A lysine on a helix of TusB, a sulfurtransferase complex subunit from Gammaproteobacteria, is the landmark of this site. The starting nanobody gathers its CDR3 loop around that lysine, while CDR2 and the adjoining framework pair backbone to backbone with the target's C-terminal strand. All structures and binding effects described here are computed predictions, and none has been measured.

Target sequence: MSSLHTISRSSQHELLQACLKIINPGDEILFIEDGVYYCCDKKSLSLISRDNYVYGLREDLVARGLRDKQDALVEVVGYHKFVELTVQHSKTVSWF

Starting nanobody: EVQLVESGGGLVQPGGSLTLSCAASGFTISNYLLAWYRQAPGKKRELVAGVLPHGTTAYMDSVKGRFTISRDNAKNSVYLQMNSLRAEDTAVYYCAALDVKSDDPDNDYWGQGTLVTVSS

Computed backbone of the complex, before any changes:
Amino acid sequence: MSSLHTISRSSQHELLQACLKIINPGDEILFIEDGVYYCCDKKSLSLISRDNYVYGLREDLVARGLRDKQDALVEVVGYHKFVELTVQHSKTVSWF
Amino acid sequence: EVQLVESGGGLVQPGGSLTLSCAASGFTISNYLLAWYRQAPGKKRELVAGVLPHGTTAYMDSVKGRFTISRDNAKNSVYLQMNSLRAEDTAVYYCAALDVKSDDPDNDYWGQGTLVTVSS
């Protein structure tokens, strides 16, 4: 019983920390929309446990000029993988 | 003494509505992530909704659009408006104030829970 956390904002400095306070082992994080700015924030990403995989949506990274600027921790994924992640997890929690 | 006290639970028919309230005393909620969790019989406690000090919210997708979390810092309280209730929403609901800057569970506060039963 794991959750996918989708993070669509990056303007609040505590949003990722709040997600990490709630997150469980085996949960995964997908940055979308303006949330993809976290993909380039090594300080914030360093707080994430190795038990929680991290993804960034390619379309949103490209739209913001961030493609290939993301941290190595972040796996870049397209819409096919996004759909797959929502099916693989029993719940989705939306942070907006 | 620090407390979170939930109220507003009860028996309601499917499709009905309830408002849960949680009043904090002995501390100020202003800088906490406020959350509602629930635990149904035989299941693990799960996050229902959360609200950060600056207003950003989180919802589990099964309640999104039906439930609304809100905070009132002046009244030192957090609320959960539950609409279009379903049998699967039956659970004990817990209010929590979570310190996002600390890993120490002693810095987090939890209520004792209020029972919501959705049944004909």
């Amino acid at each position: 019983m794991s959750s996918l956390h989708t993070i669509s904002r990056s303007s609040q400095h505590e949003l990722l920390q709040a997600c990490l306070k709630i997150i469980n082992p085996g949960d995964e994080i997908l940055f979308i929309e303006d949330g993809v700015y976290y993909c380039c924030d090594k300080k914030s990403l360093s707080l994430i446990s190795r038990d929680n995989y991290v993804y960034g949506l390619r379309e949103d990274l490209v739209a913001r000029g961030l493609r290939d600027k993301q941290d190595a921790l972040v796996e870049v994924v397209g819409y096919h993988k996004f759909v797959e992640l929502t099916v693989q997890h029993s719940k989705t929690v939306s942070w907006f | 003494e620090v407390q979170l006290v939930e109220s507003g639970g009860g028996l309601v028919q499917p499709g009905g509505s309830l408002t849960l309230s949680c009043a904090a005393s002995g501390f100020t909620i202003s800088n906490y992530l406020l959350a509602w969790y629930r635990q149904a019989p035989g299941k693990k406690r799960e996050l229902v909704a959360g609200v950060l000090p600056h207003g950003t919210t989180a919802y589990m997708d099964s309640v999104k659009g039906r439930f609304t979390i809100s905070r009132d810092n002046a009244k030192n309280s957090v609320y959960l408006q539950m609409n279009s209730l379903r049998a699967e929403d039956t659970a004990v609901y817990y209010c929590a104030a979570l310190d996002v800057k600390s890993d120490d569970p002693d810095n987090d506060y939890w209520g004792q829970g209020t029972l919501v039963t959705v049944s004909s």

Residues are numbered sequentially along each chain, without an antibody numbering scheme. Each candidate makes its substitutions in the baseline, the best nanobody so far, and is compared with it.

What happens with L52→A, which trims a CDR2 leucine resting against the target's E14 and A18?

Prediction: The candidate is about level with the baseline in silico and is not kept. Alanine only grazes A18, while the binder's L33 gains contact with the target's K21. That gain may offset the loss, or the leucine may contribute little here.

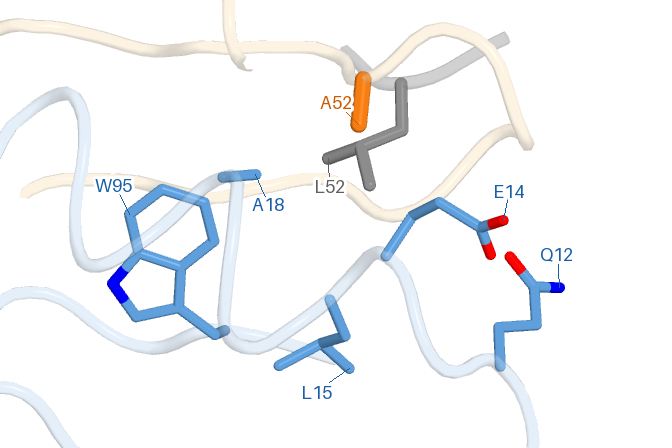
L52→A, with the old side chain in gray, the new one in orange, and target residues Q12, E14, L15, A18 and W95 in blue. Throughout, dashed lines are the polar contacts of just the one model drawn; the text goes by what most predictions agree on, which may be fewer bonds.

In CDR3, V100 sits against the target's A18. How does V100→E fare?

Prediction: Predicted affinity falls sharply, so valine stays. No reliable bound arrangement emerges. A plausible reason is that glutamate brings a charge to a nonpolar contact, close to the target's similarly charged E14.

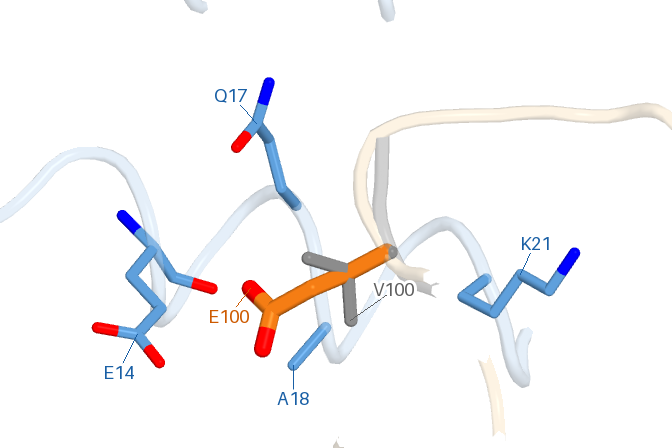
V100→E beside target residues E14, Q17, A18 and K21.

The neighboring CDR3 residue, D99, makes a backbone hydrogen bond with the target's K21. What does D99→W do?

Prediction: Predicted affinity hardly moves, and the baseline stands. The hydrogen bond persists, and the binder's L52 picks up contact with the target's L15. A bond made through the backbone probably depends little on the side chain.

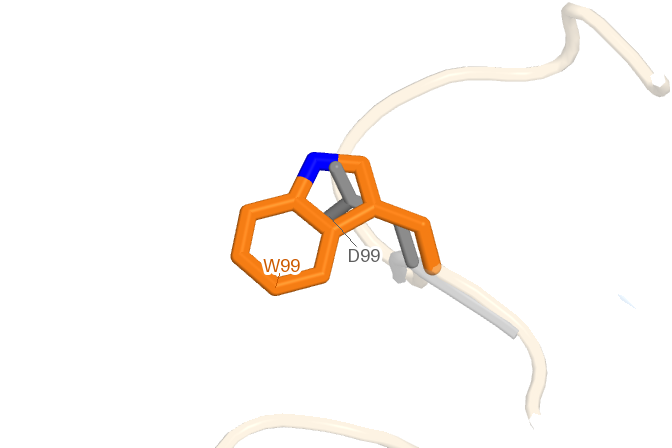
D99→W, with no target residue near enough to be drawn.

What comes of pairing L33→Y with D108→L? In CDR1, L33 touches the target's A18 and I22, and in CDR3, D108 forms a salt bridge with the target's K21.

Prediction: This candidate underperforms badly in silico and is dropped. It cannot be placed on the target with confidence. Tyrosine may crowd the helix, and leucine cannot form the salt bridge, but this pair does not separate the two effects.

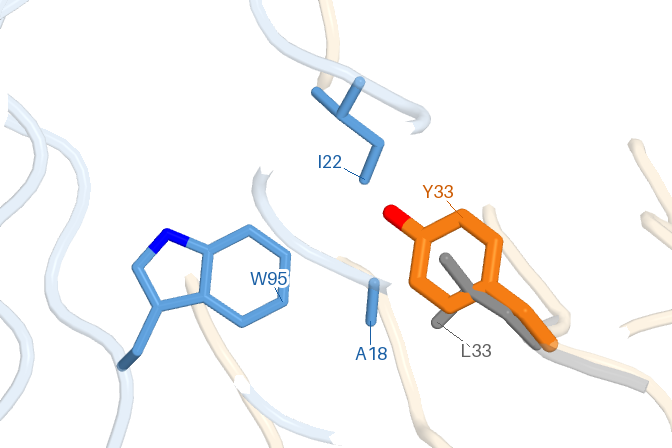
L33→Y laid onto the baseline's pose, with target residues A18, I22 and W95.

Suppose L33→Y, at the same contact with the target's A18 and I22, comes with A58→H, replacing a CDR2 alanine that lies against the target's W95. What then?

Prediction: There is a large fall in predicted affinity, and neither substitution is kept. The modelled complex is too uncertain to show contacts. Both substitutions add a ring where a smaller side chain meets the target, so crowding at either position could be responsible.

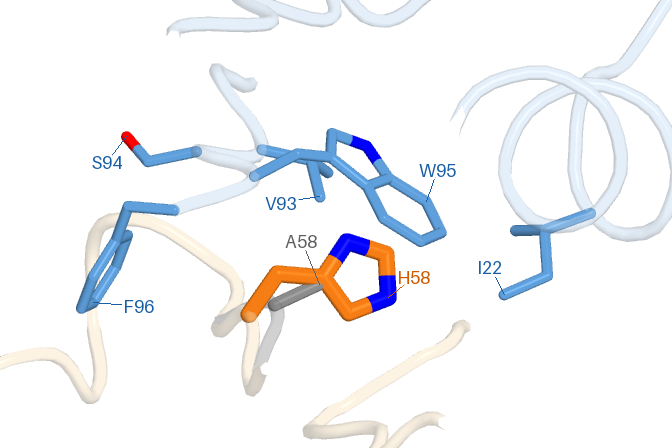
A58→H laid onto the baseline's pose, with target residues I22, V93, S94, W95 and F96.

G55 in CDR2 has no consistent contact with the target, while V100 in CDR3 touches the target's A18. How do G55→Q and V100→I perform together?

Prediction: Predicted affinity rises, and both substitutions enter the baseline. I100 reaches the target's E14, Q17 and K21 as well as A18, whereas Q55 makes no lasting contact. Broader packing of isoleucine along the helix is the likelier explanation, although neither substitution is tested alone.

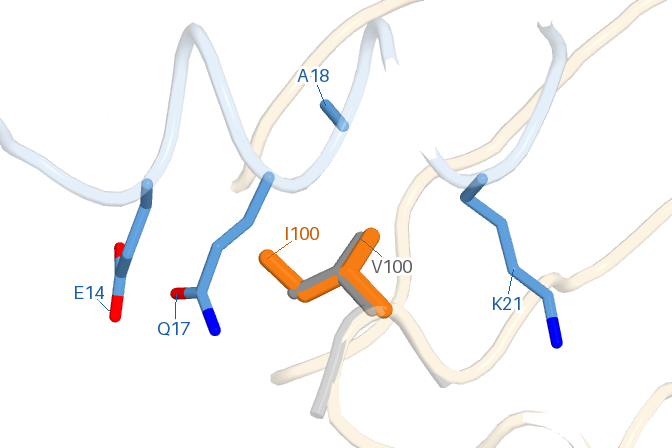
V100→I among target residues E14, Q17, A18 and K21.

What is the effect of K101→S, at a CDR3 lysine that only brushes the target's E14 and Q17?

Prediction: The candidate roughly matches the baseline in silico, and lysine is retained. Serine has no persistent contact with the target. The lysine's glancing contact apparently adds little, despite the opposite charge on E14.

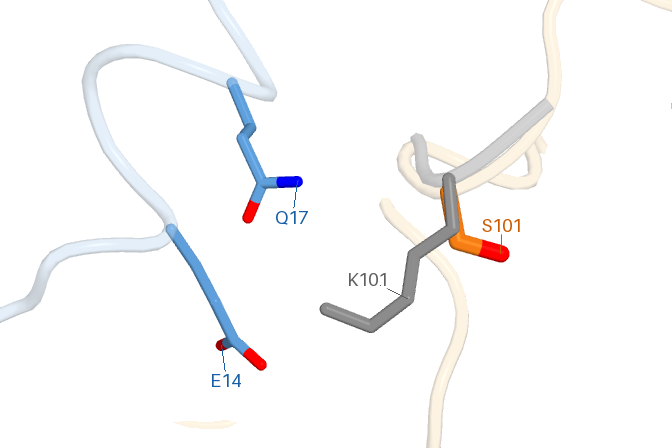
K101→S near target residues E14 and Q17.

What if D108→F puts an aromatic ring in place of the binder's aspartate that pairs with the target's K21?

Prediction: Predicted affinity falls steeply, and aspartate stays. No dependable pose is found. Phenylalanine offers the lysine no negative charge, so the missing salt bridge is a likely cause, perhaps compounded by the ring's bulk.

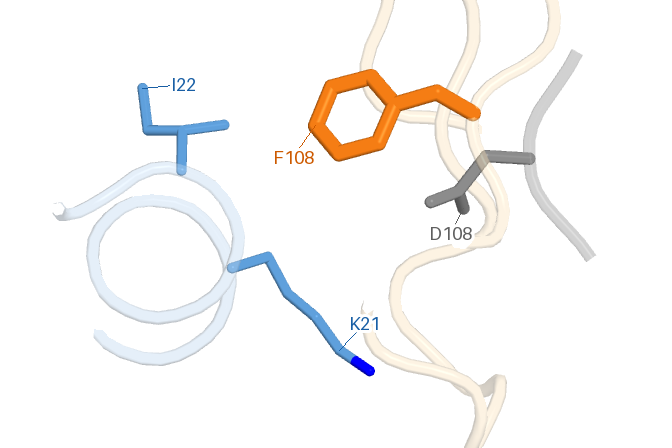
D108→F with target residues K21 and I22.

How does A58→H behave alone, where the binder's alanine meets the target's W95?

Prediction: It underperforms the baseline by a wide margin in silico and is set aside. Its placement on the target is unresolved. Position 58 lies within the stretch that pairs with the target's strand, where a ring could push the backbones apart. Histidine may therefore be enough to explain the earlier result with L33→Y.

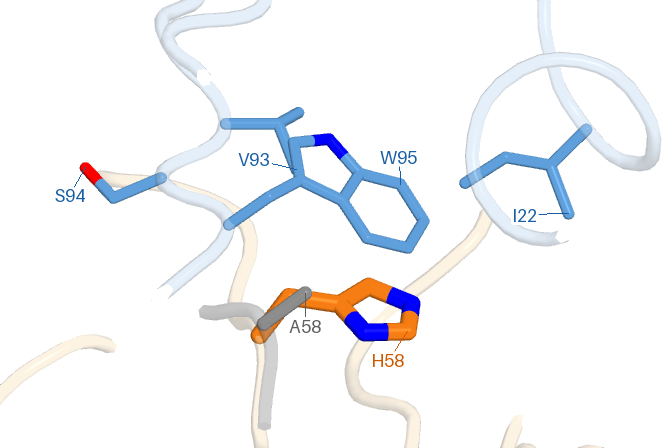
A58→H with target residues I22, V93, S94 and W95.

In CDR2, T57 shares a backbone-to-backbone hydrogen bond with the target's F96. What follows from T57→V?

Prediction: The candidate outperforms the baseline in silico and replaces it. Valine keeps the hydrogen bond and also packs against F96. It has nearly the shape of threonine, with a methyl in place of the hydroxyl, which probably makes it a better neighbor for a nonpolar ring.

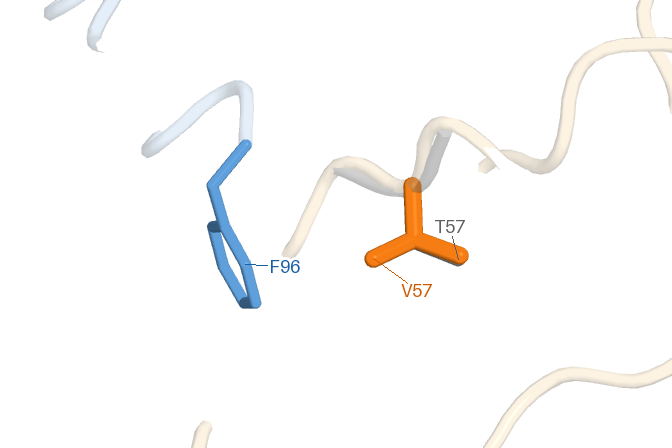
T57→V next to the target's F96.

With the binder's V57 now both hydrogen-bonded to the target's F96 and resting against it, what does V57→L bring?

Prediction: Predicted affinity is essentially unchanged, so valine remains. Leucine preserves both interactions, and the binder's H54 gains a backbone hydrogen bond with the target's Q12. Either aliphatic side chain seems to satisfy F96, and the added bond brings no evident advantage.

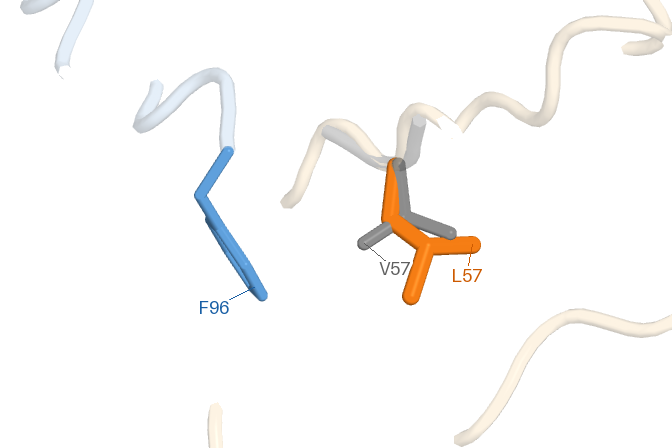
V57→L next to the target's F96.

How does L33→E turn out, placing an acid where the binder's leucine contacts the target's A18 and I22?

Prediction: Predicted affinity falls far below that of the baseline, which keeps its leucine. Glutamate still touches A18 and I22, so the contacts alone do not explain the result. The likely cost is taking a charged group out of water and setting it against nonpolar side chains.

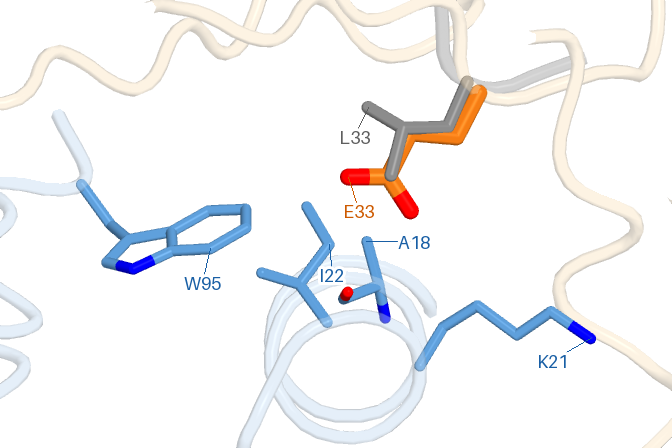
L33→E among target residues A18, K21, I22 and W95.

The binder's V57 packs against and hydrogen-bonds with the target's F96, and its A58 touches the target's W95. What is the result of V57→T with A58→N?

Prediction: The pair heavily underperforms in silico and is not carried forward. There is no trustworthy complex to inspect. Threonine undoes an earlier gain, but previous baselines dock with it in place, so suspicion falls on the larger, polar asparagine beside W95. That substitution is not isolated, however.

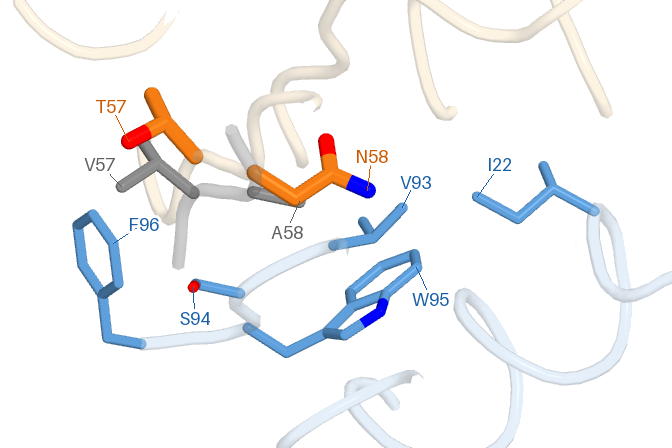
V57→T and A58→N with target residues I22, V93, S94, W95 and F96.

What about D99→I, at the CDR3 position with a backbone hydrogen bond to the target's K21?

Prediction: The two designs perform about equally in silico, and the baseline is unchanged. Isoleucine keeps that bond, although the binder's S102 loses its own backbone hydrogen bond to K21. As with tryptophan, the side chain at position 99 seems to matter little.

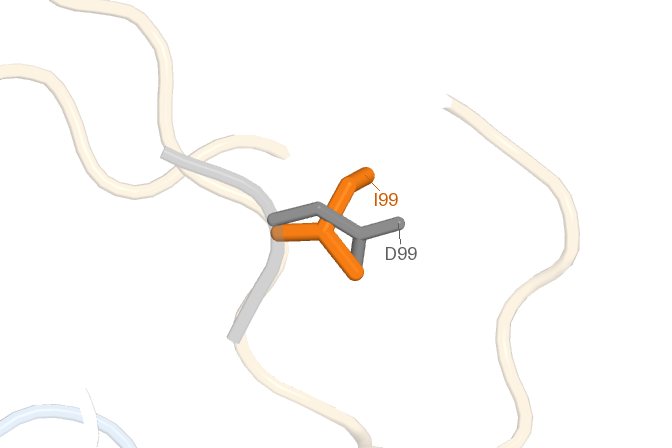
D99→I, with no target residue within drawing range.

Taken by itself, what does D108→L do at the binder's salt bridge with the target's K21?

Prediction: A steep fall in predicted affinity leaves aspartate in place. The candidate has no well-defined pose. Leucine and phenylalanine differ in shape but fare alike, which points to the lost charge. This substitution could also account for the earlier pairing with L33→Y, leaving tyrosine's own effect unknown.

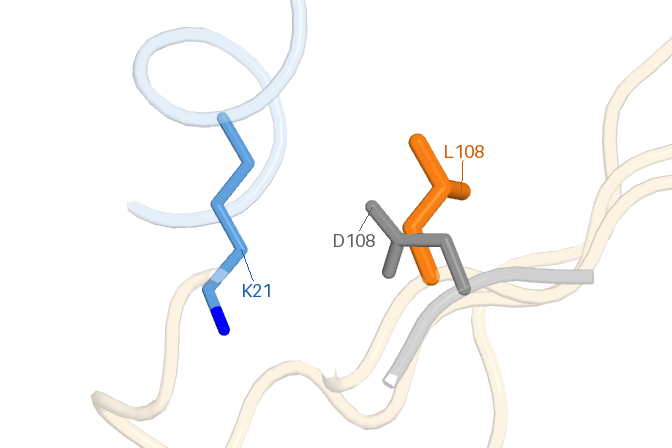
D108→L beside the target's K21.

The binder's I100 lies along the target's E14, Q17 and A18. How does I100→K compare?

Prediction: Lysine greatly underperforms isoleucine in silico and is not adopted. It retains contact only with E14. Any attraction to that acid apparently fails to repay the lost packing. Together with the glutamate result, this suggests that position 100 suits a nonpolar side chain better than either charge.

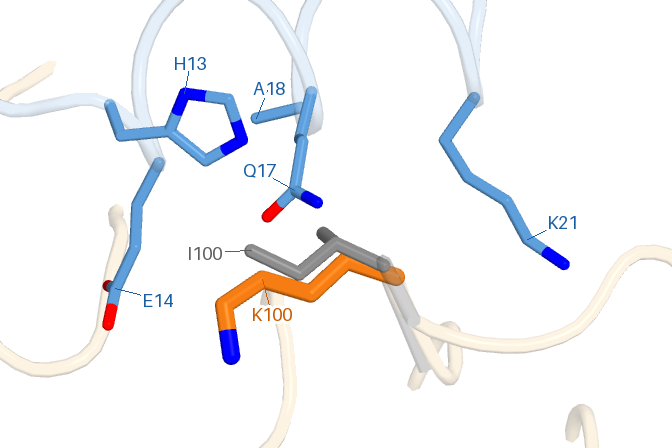
I100→K with target residues H13, E14, Q17, A18 and K21.

In CDR2, T56 leans on the target's L15. What happens when T56→G removes its side chain?

Prediction: Predicted affinity rises markedly, and this candidate becomes the baseline. Glycine only skims the target's L15 and F96, but contacts appear elsewhere: the binder's L52, Q55 and K64 now meet the target's W95, H13 and S94, respectively. Losing the branched side chain, or gaining glycine's backbone freedom, may let the loop settle more closely against the target.

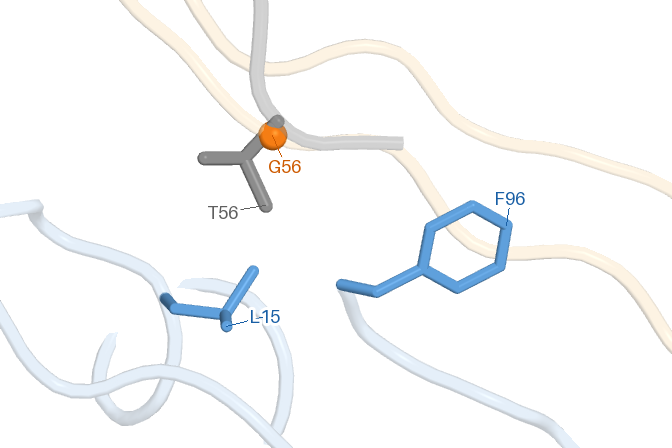
T56→G near target residues L15 and F96.

What does L33→K do, putting a positive charge where the binder's leucine meets the target's A18 and I22?

Prediction: Predicted affinity falls a long way, and leucine is kept. No credible bound pose is obtained. Since glutamate also fares poorly here, the nonpolar patch probably disfavors charge of either sign, and lysine may additionally be repelled by the target's K21.

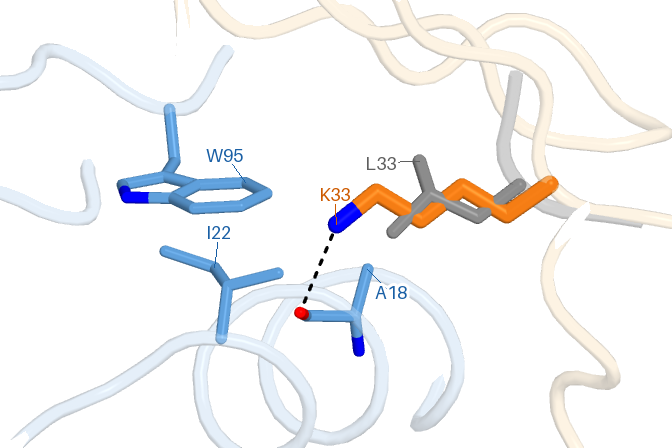
L33→K with target residues A18, I22 and W95.

The best design overall carries G55→Q, T56→G, T57→V and V100→I. It far outperforms the starting nanobody in silico, and its interface is predicted with confidence.

Final nanobody: EVQLVESGGGLVQPGGSLTLSCAASGFTISNYLLAWYRQAPGKKRELVAGVLPHQGVAYMDSVKGRFTISRDNAKNSVYLQMNSLRAEDTAVYYCAALDIKSDDPDNDYWGQGTLVTVSS

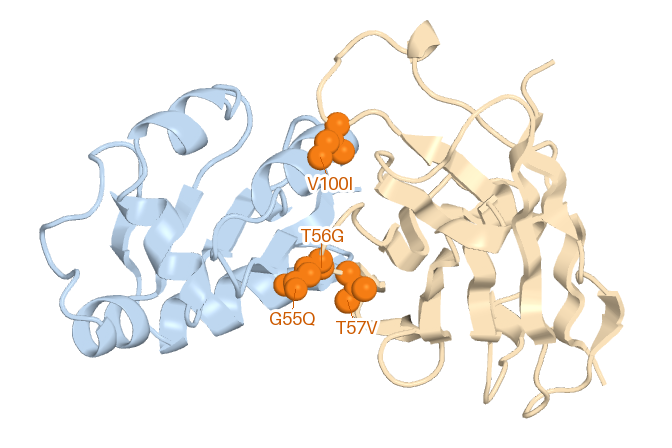
The whole final complex, with the target in pale blue, the binder in pale orange, and side chains that differ from the start as orange spheres.

What, then, does this target want from a binder?

Along the target's helix, the predictions favor aliphatic packing and a negative partner for K21. That means leucine at binder position 33 against A18 and I22, isoleucine at 100 across E14, Q17, A18 and K21, and aspartate at 108 for the salt bridge.

Along the target's terminal strand, the modelled interface rests on backbone pairing of the binder's V57, Y59 and D61 with F96, S94 and T92, flanked by a salt bridge from the binder's E46 to the target's K91. Of these binder positions only 57 is varied, and it favors valine or leucine against F96. Its neighbors do best when small, with glycine at 56 and alanine at 58, the latter facing the target's W95.

Binder positions 52, 99 and 101 tolerate the substitutions tried without a predicted gain. The changes the predictions argue against are a charge of either sign at 33 or 100, a larger polar side chain at 58, and a hydrophobic replacement for the acid at 108.